# Side-chain changes in a minibinder against ankyrin repeat domain-containing protein 7-like

The target is ankyrin repeat domain-containing protein 7-like, from Obtectomera.

Target sequence: MTPLMYAVKDNRTSFVERLIELGSDVGARNNDNYNVLHISAMYSREDIVKLLLSKRGVDPFATGGSRQQTAVHLVASRQTGTATSILRALLTAAGKDIRLRVDGVSSNSRFKEVLPKTLGV

Starting binder: DLLRDLERRELRRREEWQRAVDRIKREIDELFASLSRQYAASAGSGGSEDEIERKRERAIEAIERRFEAVNRAYRPP

Predicted structure:
């Protein structure tokens, strides 16, 4: 677990902001193959989830854990009453990301299409 | 041990909850697959993307409502 991952799990919003400003790697993975977005989906408040989604390099479709689940899948298993707002934030960000990836491919084919493989079926 | 009916009821309720969560996960996967196809199909047109975004927002709201209903029905004590 990196310092950033601990700050995310403990809901230390200002500490999370500072660690990212100091160059912490938002894509780093722990021994369970979870990144900070996965950890935030499992443990954190909405403000931390939204903060992470606002940063460059945060991929809402990255899979983690032995079941290879996205952050959206992880929040769907969360039983807290506040999980609904977190689910909405993750669904919205992932939906916007799909549009951007498809638009990039369709406009001039600058990137290979990988979305169908990462979404599962 | 045959008198452990409450434990069996809790196990069945947990299994029912897990199946409901799995259905929500499938709905989420289907939403994103459908959006990917719809955005790809509209890429040359331009104008229909606003309709896709409105459909996306309605689908997200529907998933939210089902998620809330699942959590209300299966929230452990």
């Amino acid at each position: 677990m990196t310092p950033l991952m601990y700050a995310v799990k403990d809901n230390r919003t200002s500490f999370v902001e500072r660690l990212i400003e100091l160059g912490s790697d938002v894509g780093a993975r722990n021994n369970d193959n979870y990144n900070v977005l996965h950890i935030s989906a499992m443990y954190s408040r909405e403000d931390i989830v939204k903060l992470l989604l606002s940063k460059r390099g945060v991929d809402p479709f990255a899979t983690g854990g032995s079941r290879q689940q996205t952050a959206v899948h992880l929040v769907a298993s969360r039983q807290t009453g506040t999980a609904t707002s977190i689910l909405r934030a993750l669904l919205t960000a992932a939906g916007k990301d799909i549009r951007l990836r498809v638009d990039g491919v369709s406009s001039n084919s600058r990137f290979k299409e990988v979305l169908p493989k990462t979404l599962g079926v | 041990d045959l008198l452990r009916d409450l434990e069996r009821r809790e196990l069945r309720r947990r299994e029912e909850w897990q199946r409901a969560v799995d259905r929500i996960k499938r709905e989420i996967d289907e939403l994103f697959a459908s959006l990917s196809r719809q955005y790809a199909a509209s890429a040359g047109s331009g104008g229909s993307e606003d309709e896709i975004e409105r459909k996306r927002e309605r689908a997200i709201e529907a998933i939210e409502r089902r998620f809330e209903a699942v959590n209300r029905a299966y929230r452990p004590p």

All structures here are computed, and every shift in binding is a prediction rather than a measurement.

## E53D/R56V

Relative to the starting design, E53D/R56V is predicted to be harmful and is discarded. The shorter Asp53 keeps the salt bridge to target Arg99 but no longer packs against it, while Val56 loses the arginine's contact with target Gly95. Reduced reach from the binder's second helix may be the cost.

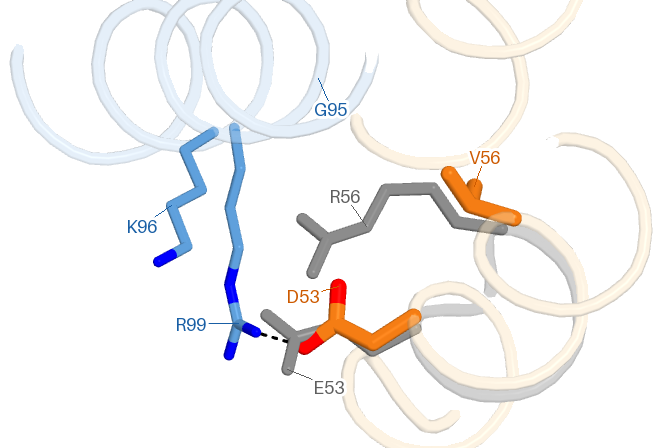
E53D/R56V beside target Gly95, Lys96 and Arg99, with old side chains gray, new ones orange and target residues blue. Here and below, any dashes link polar atoms that lie close in one sampled model; a bond that most other predictions lack is treated as absent in the text.

## I28V/R75L

I28V/R75L is predicted to be harmless, but brings no gain and is not kept. In the first helix, the smaller Val28 still meets target Val72 and Leu91. Leu75, in the terminal loop, settles against target Gln79 and Thr80, although binder Tyr74 and Pro76 let go of that glutamine.

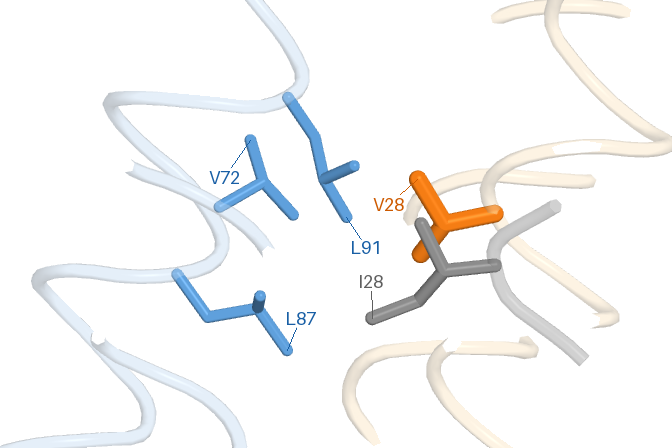
I28V with target Val72, Leu87 and Leu91.

## R56K/E68R

The prediction for R56K/E68R is harmless, so the starting design remains the running best. Lys56 only grazes target Gly95, and Arg68 only grazes target Thr84, where the original side chains packed. Neither original contact appears essential.

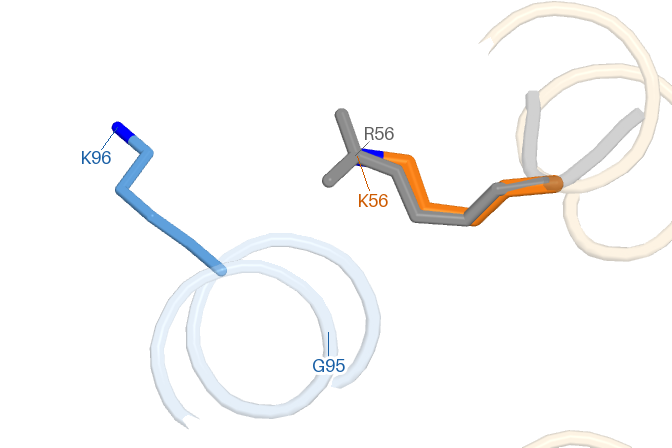
R56K near target Gly95 and Lys96.

## F32L/E49L

F32L/E49L is also predicted to be harmless and is not adopted. Leu32 holds target Leu91, Ala94 and Ile98 but lacks the ring's reach to Phe61 and Leu119. Leu49 gives up both a salt bridge to target Arg99 and a repulsion from target Asp103, effects that may cancel.

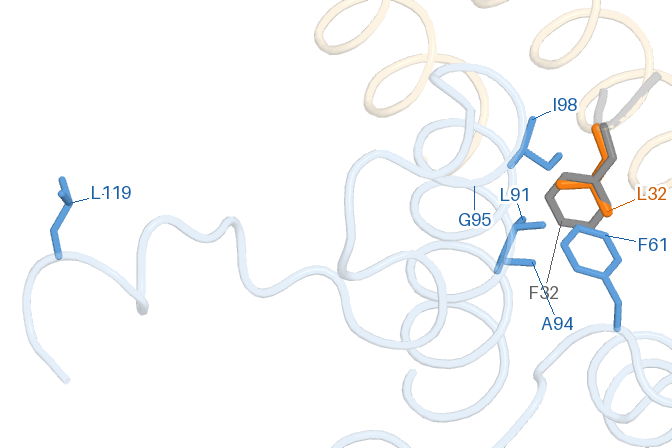
F32L among target Phe61, Leu91, Ala94, Ile98 and Leu119.

## S36R/E53D

S36R/E53D is predicted to be helpful and becomes the running best. Arg36 rests against target Ile98, which serine hardly reached, plausibly using its long aliphatic stem. Asp53 retains both packing and charge pairing with target Arg99, which also gains a salt bridge from binder Asp50. Since E53D appeared in the harmful first variant too, its partner change seems to decide the result.

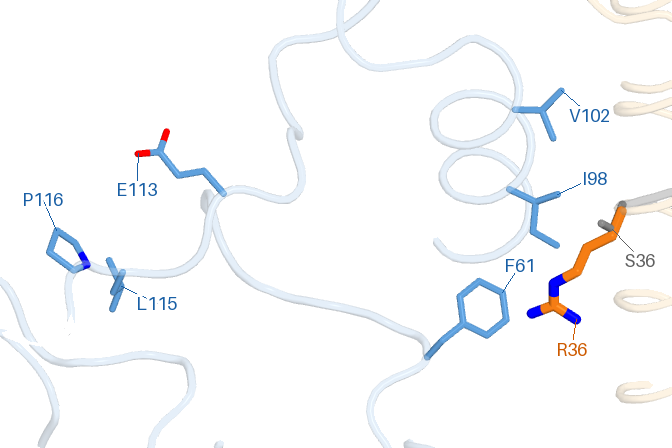
S36R with target Phe61, Ile98, Val102 and Leu115.

## I24N/A40E

I24N/A40E is predicted to be very harmful and is dropped. Beforehand, binder Ile24 has no lasting target contact and Ala40 just brushes target Val102. The variant cannot be placed reliably on the target, so no new contacts explain the cost of making these first-helix positions polar.

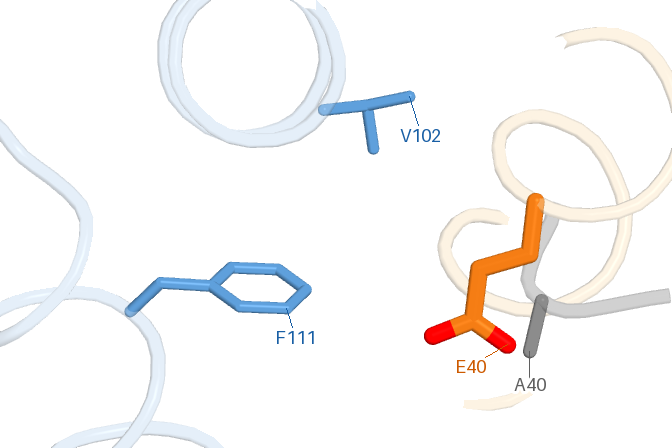
A40E beside target Val102 and Phe111.

## D53M/Y74R

Predicted to be strongly harmful, D53M/Y74R is rejected. Uncharged Met53 loses the aspartate's packing and salt bridge with target Arg99, and the bridge from binder Asp50 goes too. Arg74 loses the backbone hydrogen bond that tyrosine made to target Gln79. Either site could account for the decline.

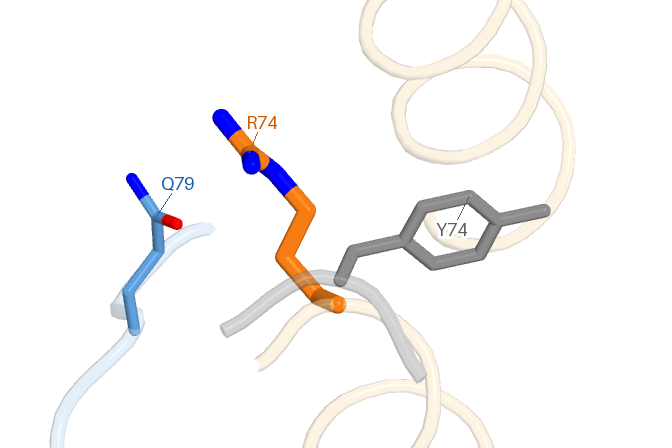
Y74R next to target Gln79.

## W17F/R36E

W17F/R36E is predicted to be harmful and is set aside. The smaller ring of Phe17 keeps target Gln79 but loses Ser77, while Glu36 only skims target Ile98. A carboxylate probably suits that nonpolar neighbor less well than arginine's longer stem, though the two changes are not separated.

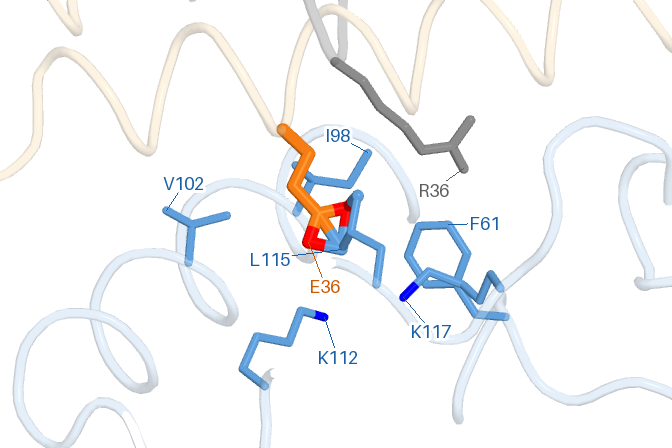
R36E with target Ile98, Val102, Lys112 and Lys117.

## D29Q/N71A

The D29Q/N71A variant is predicted to be very harmful and is not kept. Gln29 preserves the hydrogen bond to target His73, and Ala71 gives up only glancing contacts around target Arg78 to Thr80 and Thr84. Binder Tyr74 also loses its backbone hydrogen bond to target Gln79, but these differences hardly explain so large an effect.

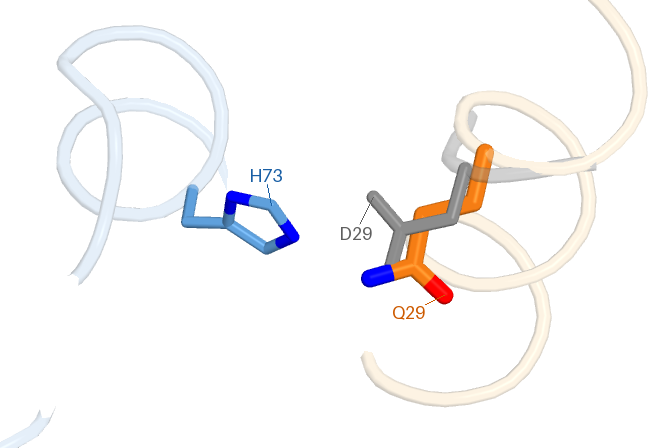
D29Q facing target His73.

## A43K/E49F

A43K/E49F is predicted to be helpful, and both changes join the running best. Where alanine scarcely met target Val102, Lys43 hydrogen-bonds to its backbone and lies against it and Asp103. Phe49 trades the salt bridge with target Arg99 for packing across Arg99 and Asp103, and binder Asp50 loses its bridge as well. Better coverage and less repulsion from target Asp103 may outweigh those losses.

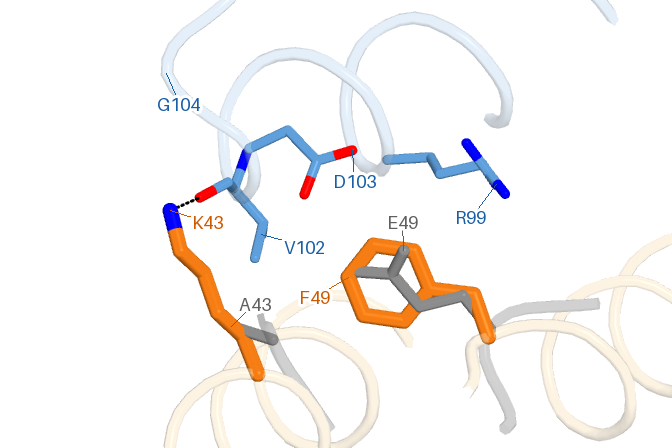
A43K/E49F with target Arg99, Val102, Asp103 and Gly104.

## G44A/R66T

G44A/R66T is predicted to be helpful and is carried forward. Neither position holds a steady contact with the target before or after, so the benefit is presumably indirect. Alanine favors a helix more than glycine does and might steady the first helix. Elsewhere, binder Lys25 gains a hydrogen bond to target Gln69, while binder Arg56 loses one to the backbone of target Gly95.

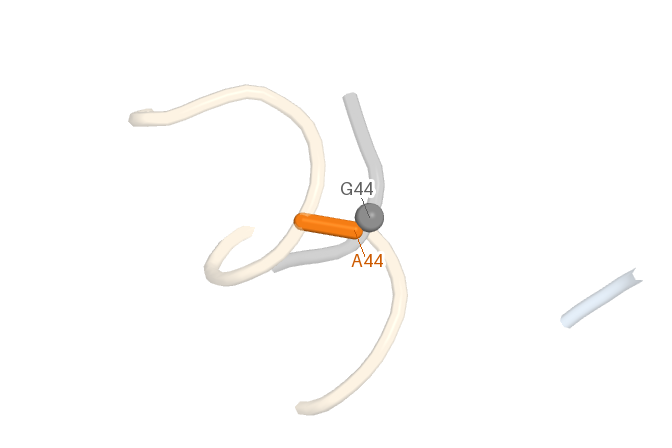
G44A, with no target residue close enough to be drawn.

## A20R/I24N

A20R/I24N is predicted to be harmful, leaving the running best unchanged. Position 20 stays out of steady contact, and Asn24 loses a faint touch on target Ala76. More distant interactions also lapse, including binder Lys25 with target Gln69 and binder Glu57 with target Arg88. Asparagine, a poor helix former, may disturb how the binder sits.

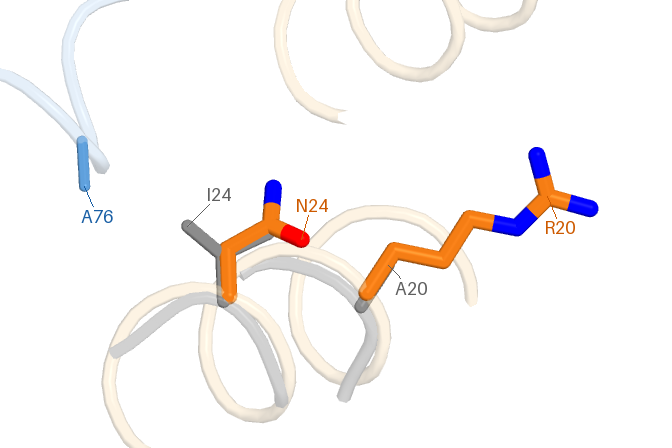
A20R/I24N near target Ala76.

## I24N/K25A

I24N/K25A is predicted to be severely harmful and is discarded. Asn24 again leaves target Ala76. Binder Lys25 had hydrogen-bonded to target Gln69 and Ser77 and lain along His73 and Ala76, whereas alanine only brushes His73. The steeper decline than with A20R/I24N points toward the missing lysine.

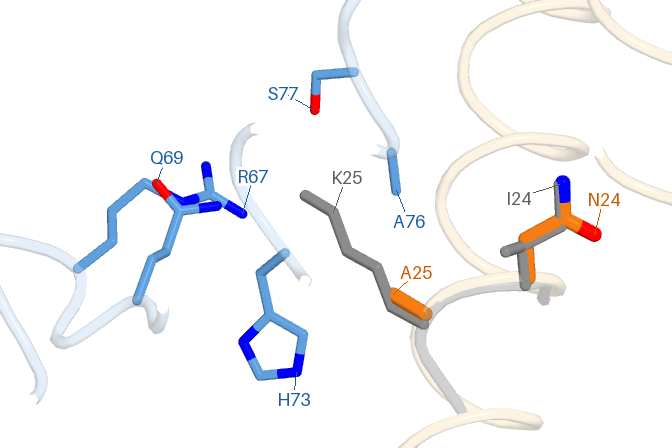
I24N/K25A with target Arg67, Gln69, His73, Ala76 and Ser77.

## K25A/N71A

K25A/N71A is likewise predicted to be very harmful and is rejected. Ala25 packs against target His73 but cannot supply lysine's hydrogen bonds, and Ala71 loses asparagine's hydrogen bond to the backbone of target Arg78. Both helices thus shed polar anchors, a plausible cause of the decline.

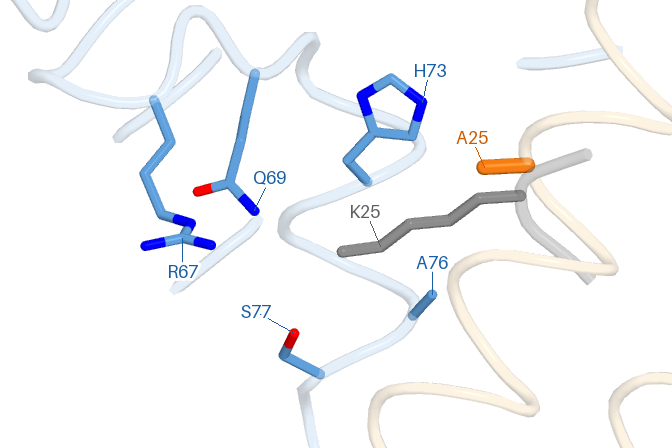
K25A opposite target Arg67, Gln69, His73, Ala76 and Ser77.

## I60R/I63L

I60R/I63L is predicted to be harmless, though it is not adopted. Both new side chains maintain the isoleucines' packing against target Leu91, which may explain the tolerance. Arg60 also leans on target Arg88, but brings like charges together, and binder Glu57 loses its salt bridge there.

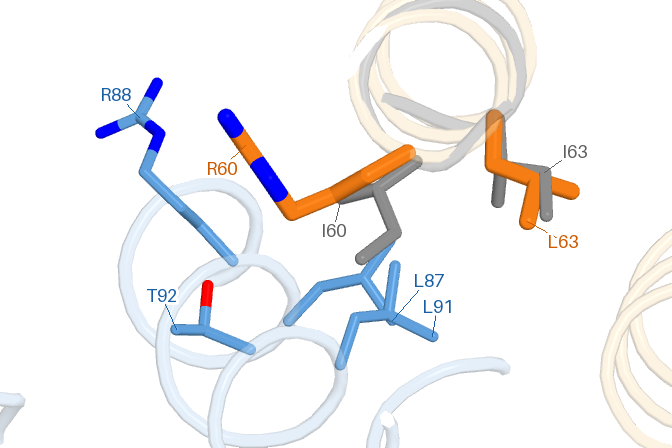
I60R/I63L beside target Leu87, Arg88, Leu91 and Thr92.

## K25A/S42A

The prediction for K25A/S42A is strongly harmful, and it is dropped. Position 42 has no lasting target contact as either residue, while Ala25 retains only a faint touch on target His73. This is the clearest suggestion that lysine's packing and hydrogen bonds are worth its proximity to the positive target Arg67.

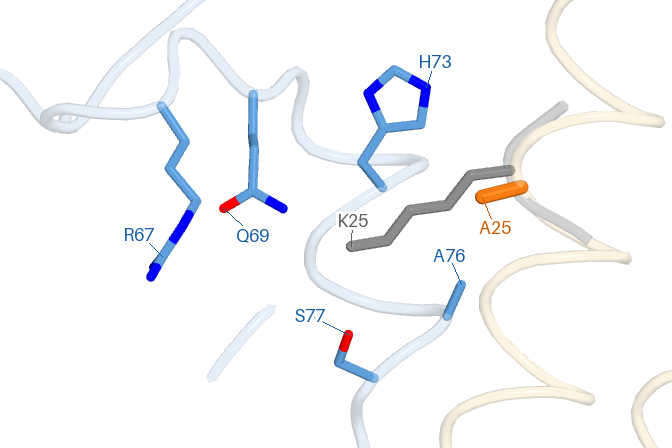
K25A amid target Arg67, Gln69, His73, Ala76 and Ser77.

## I24E/Y39L

I24E/Y39L is predicted to be very harmful and is not retained. It removes the ring that lay against target Arg99 and Val102 and puts a charge where isoleucine grazed target Ala76. No trustworthy bound arrangement emerges, so contacts cannot apportion the damage.

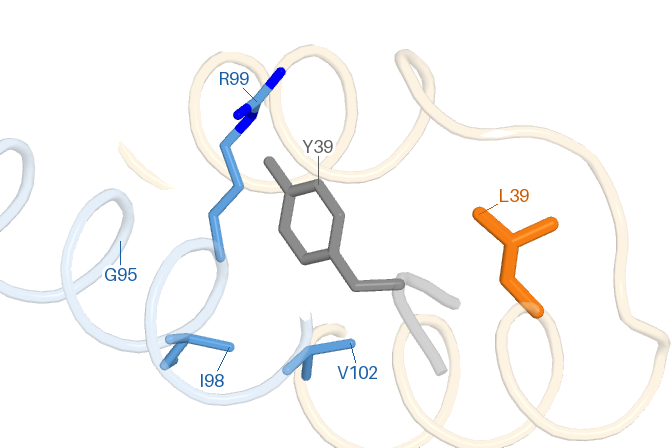
Y39L laid onto the earlier design's pose, with target Gly95, Ile98, Arg99 and Val102.

## S36R/A43K/G44A/E49F/E53D/R66T

The overall best design combines these changes and is predicted to bind far better than the start, with a confidently modelled interface.

Final binder: DLLRDLERRELRRREEWQRAVDRIKREIDELFASLRRQYAASKASGGSFDEIDRKRERAIEAIERTFEAVNRAYRPP

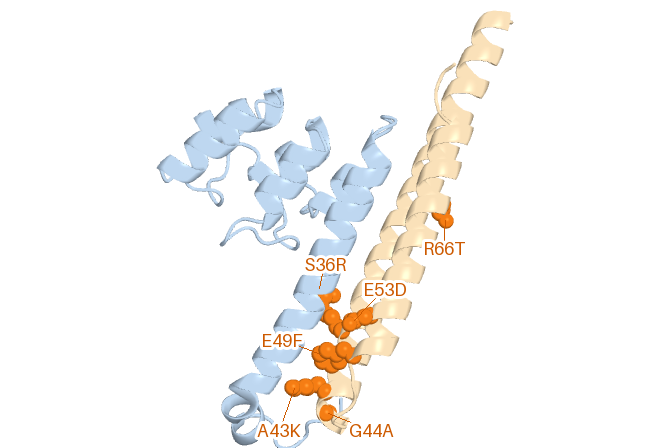
The final complex, with the target pale blue, the binder pale orange and side chains that differ from the start as orange spheres.

## What the target wants from a binder

The predictions favor a nonpolar center, with binder Ile28, Phe32, Ile60 and Ile63 around target Leu91, and binder Phe67 against target Ala76 and Leu87. Valine at 28, leucine at 32 or 63, and arginine at 60 are tolerated, each preserving contact with target Leu91.

On one flank, they favor binder Lys25 reaching target Gln69 and Ser77, Asn71 bonding to the backbone of target Arg78, and Trp17 covering target Ser77 and Gln79. On the other, they favor long or aromatic side chains (binder Arg36, Tyr39, Lys43 and Phe49) over target Ile98 to Asp103. Acidic residues complement the target's arginines: binder Asp53 pairs with Arg99, and binder Glu57, Glu61 and Glu64 with Arg88.

The predictions argue most consistently against alanine at 25 or 71 and polar replacements for binder Ile24. Valine at 56, glutamate at 36 or 40, and loss of the acid at 53 also warrant caution. Because all changes come in pairs, each single-position preference remains an inference.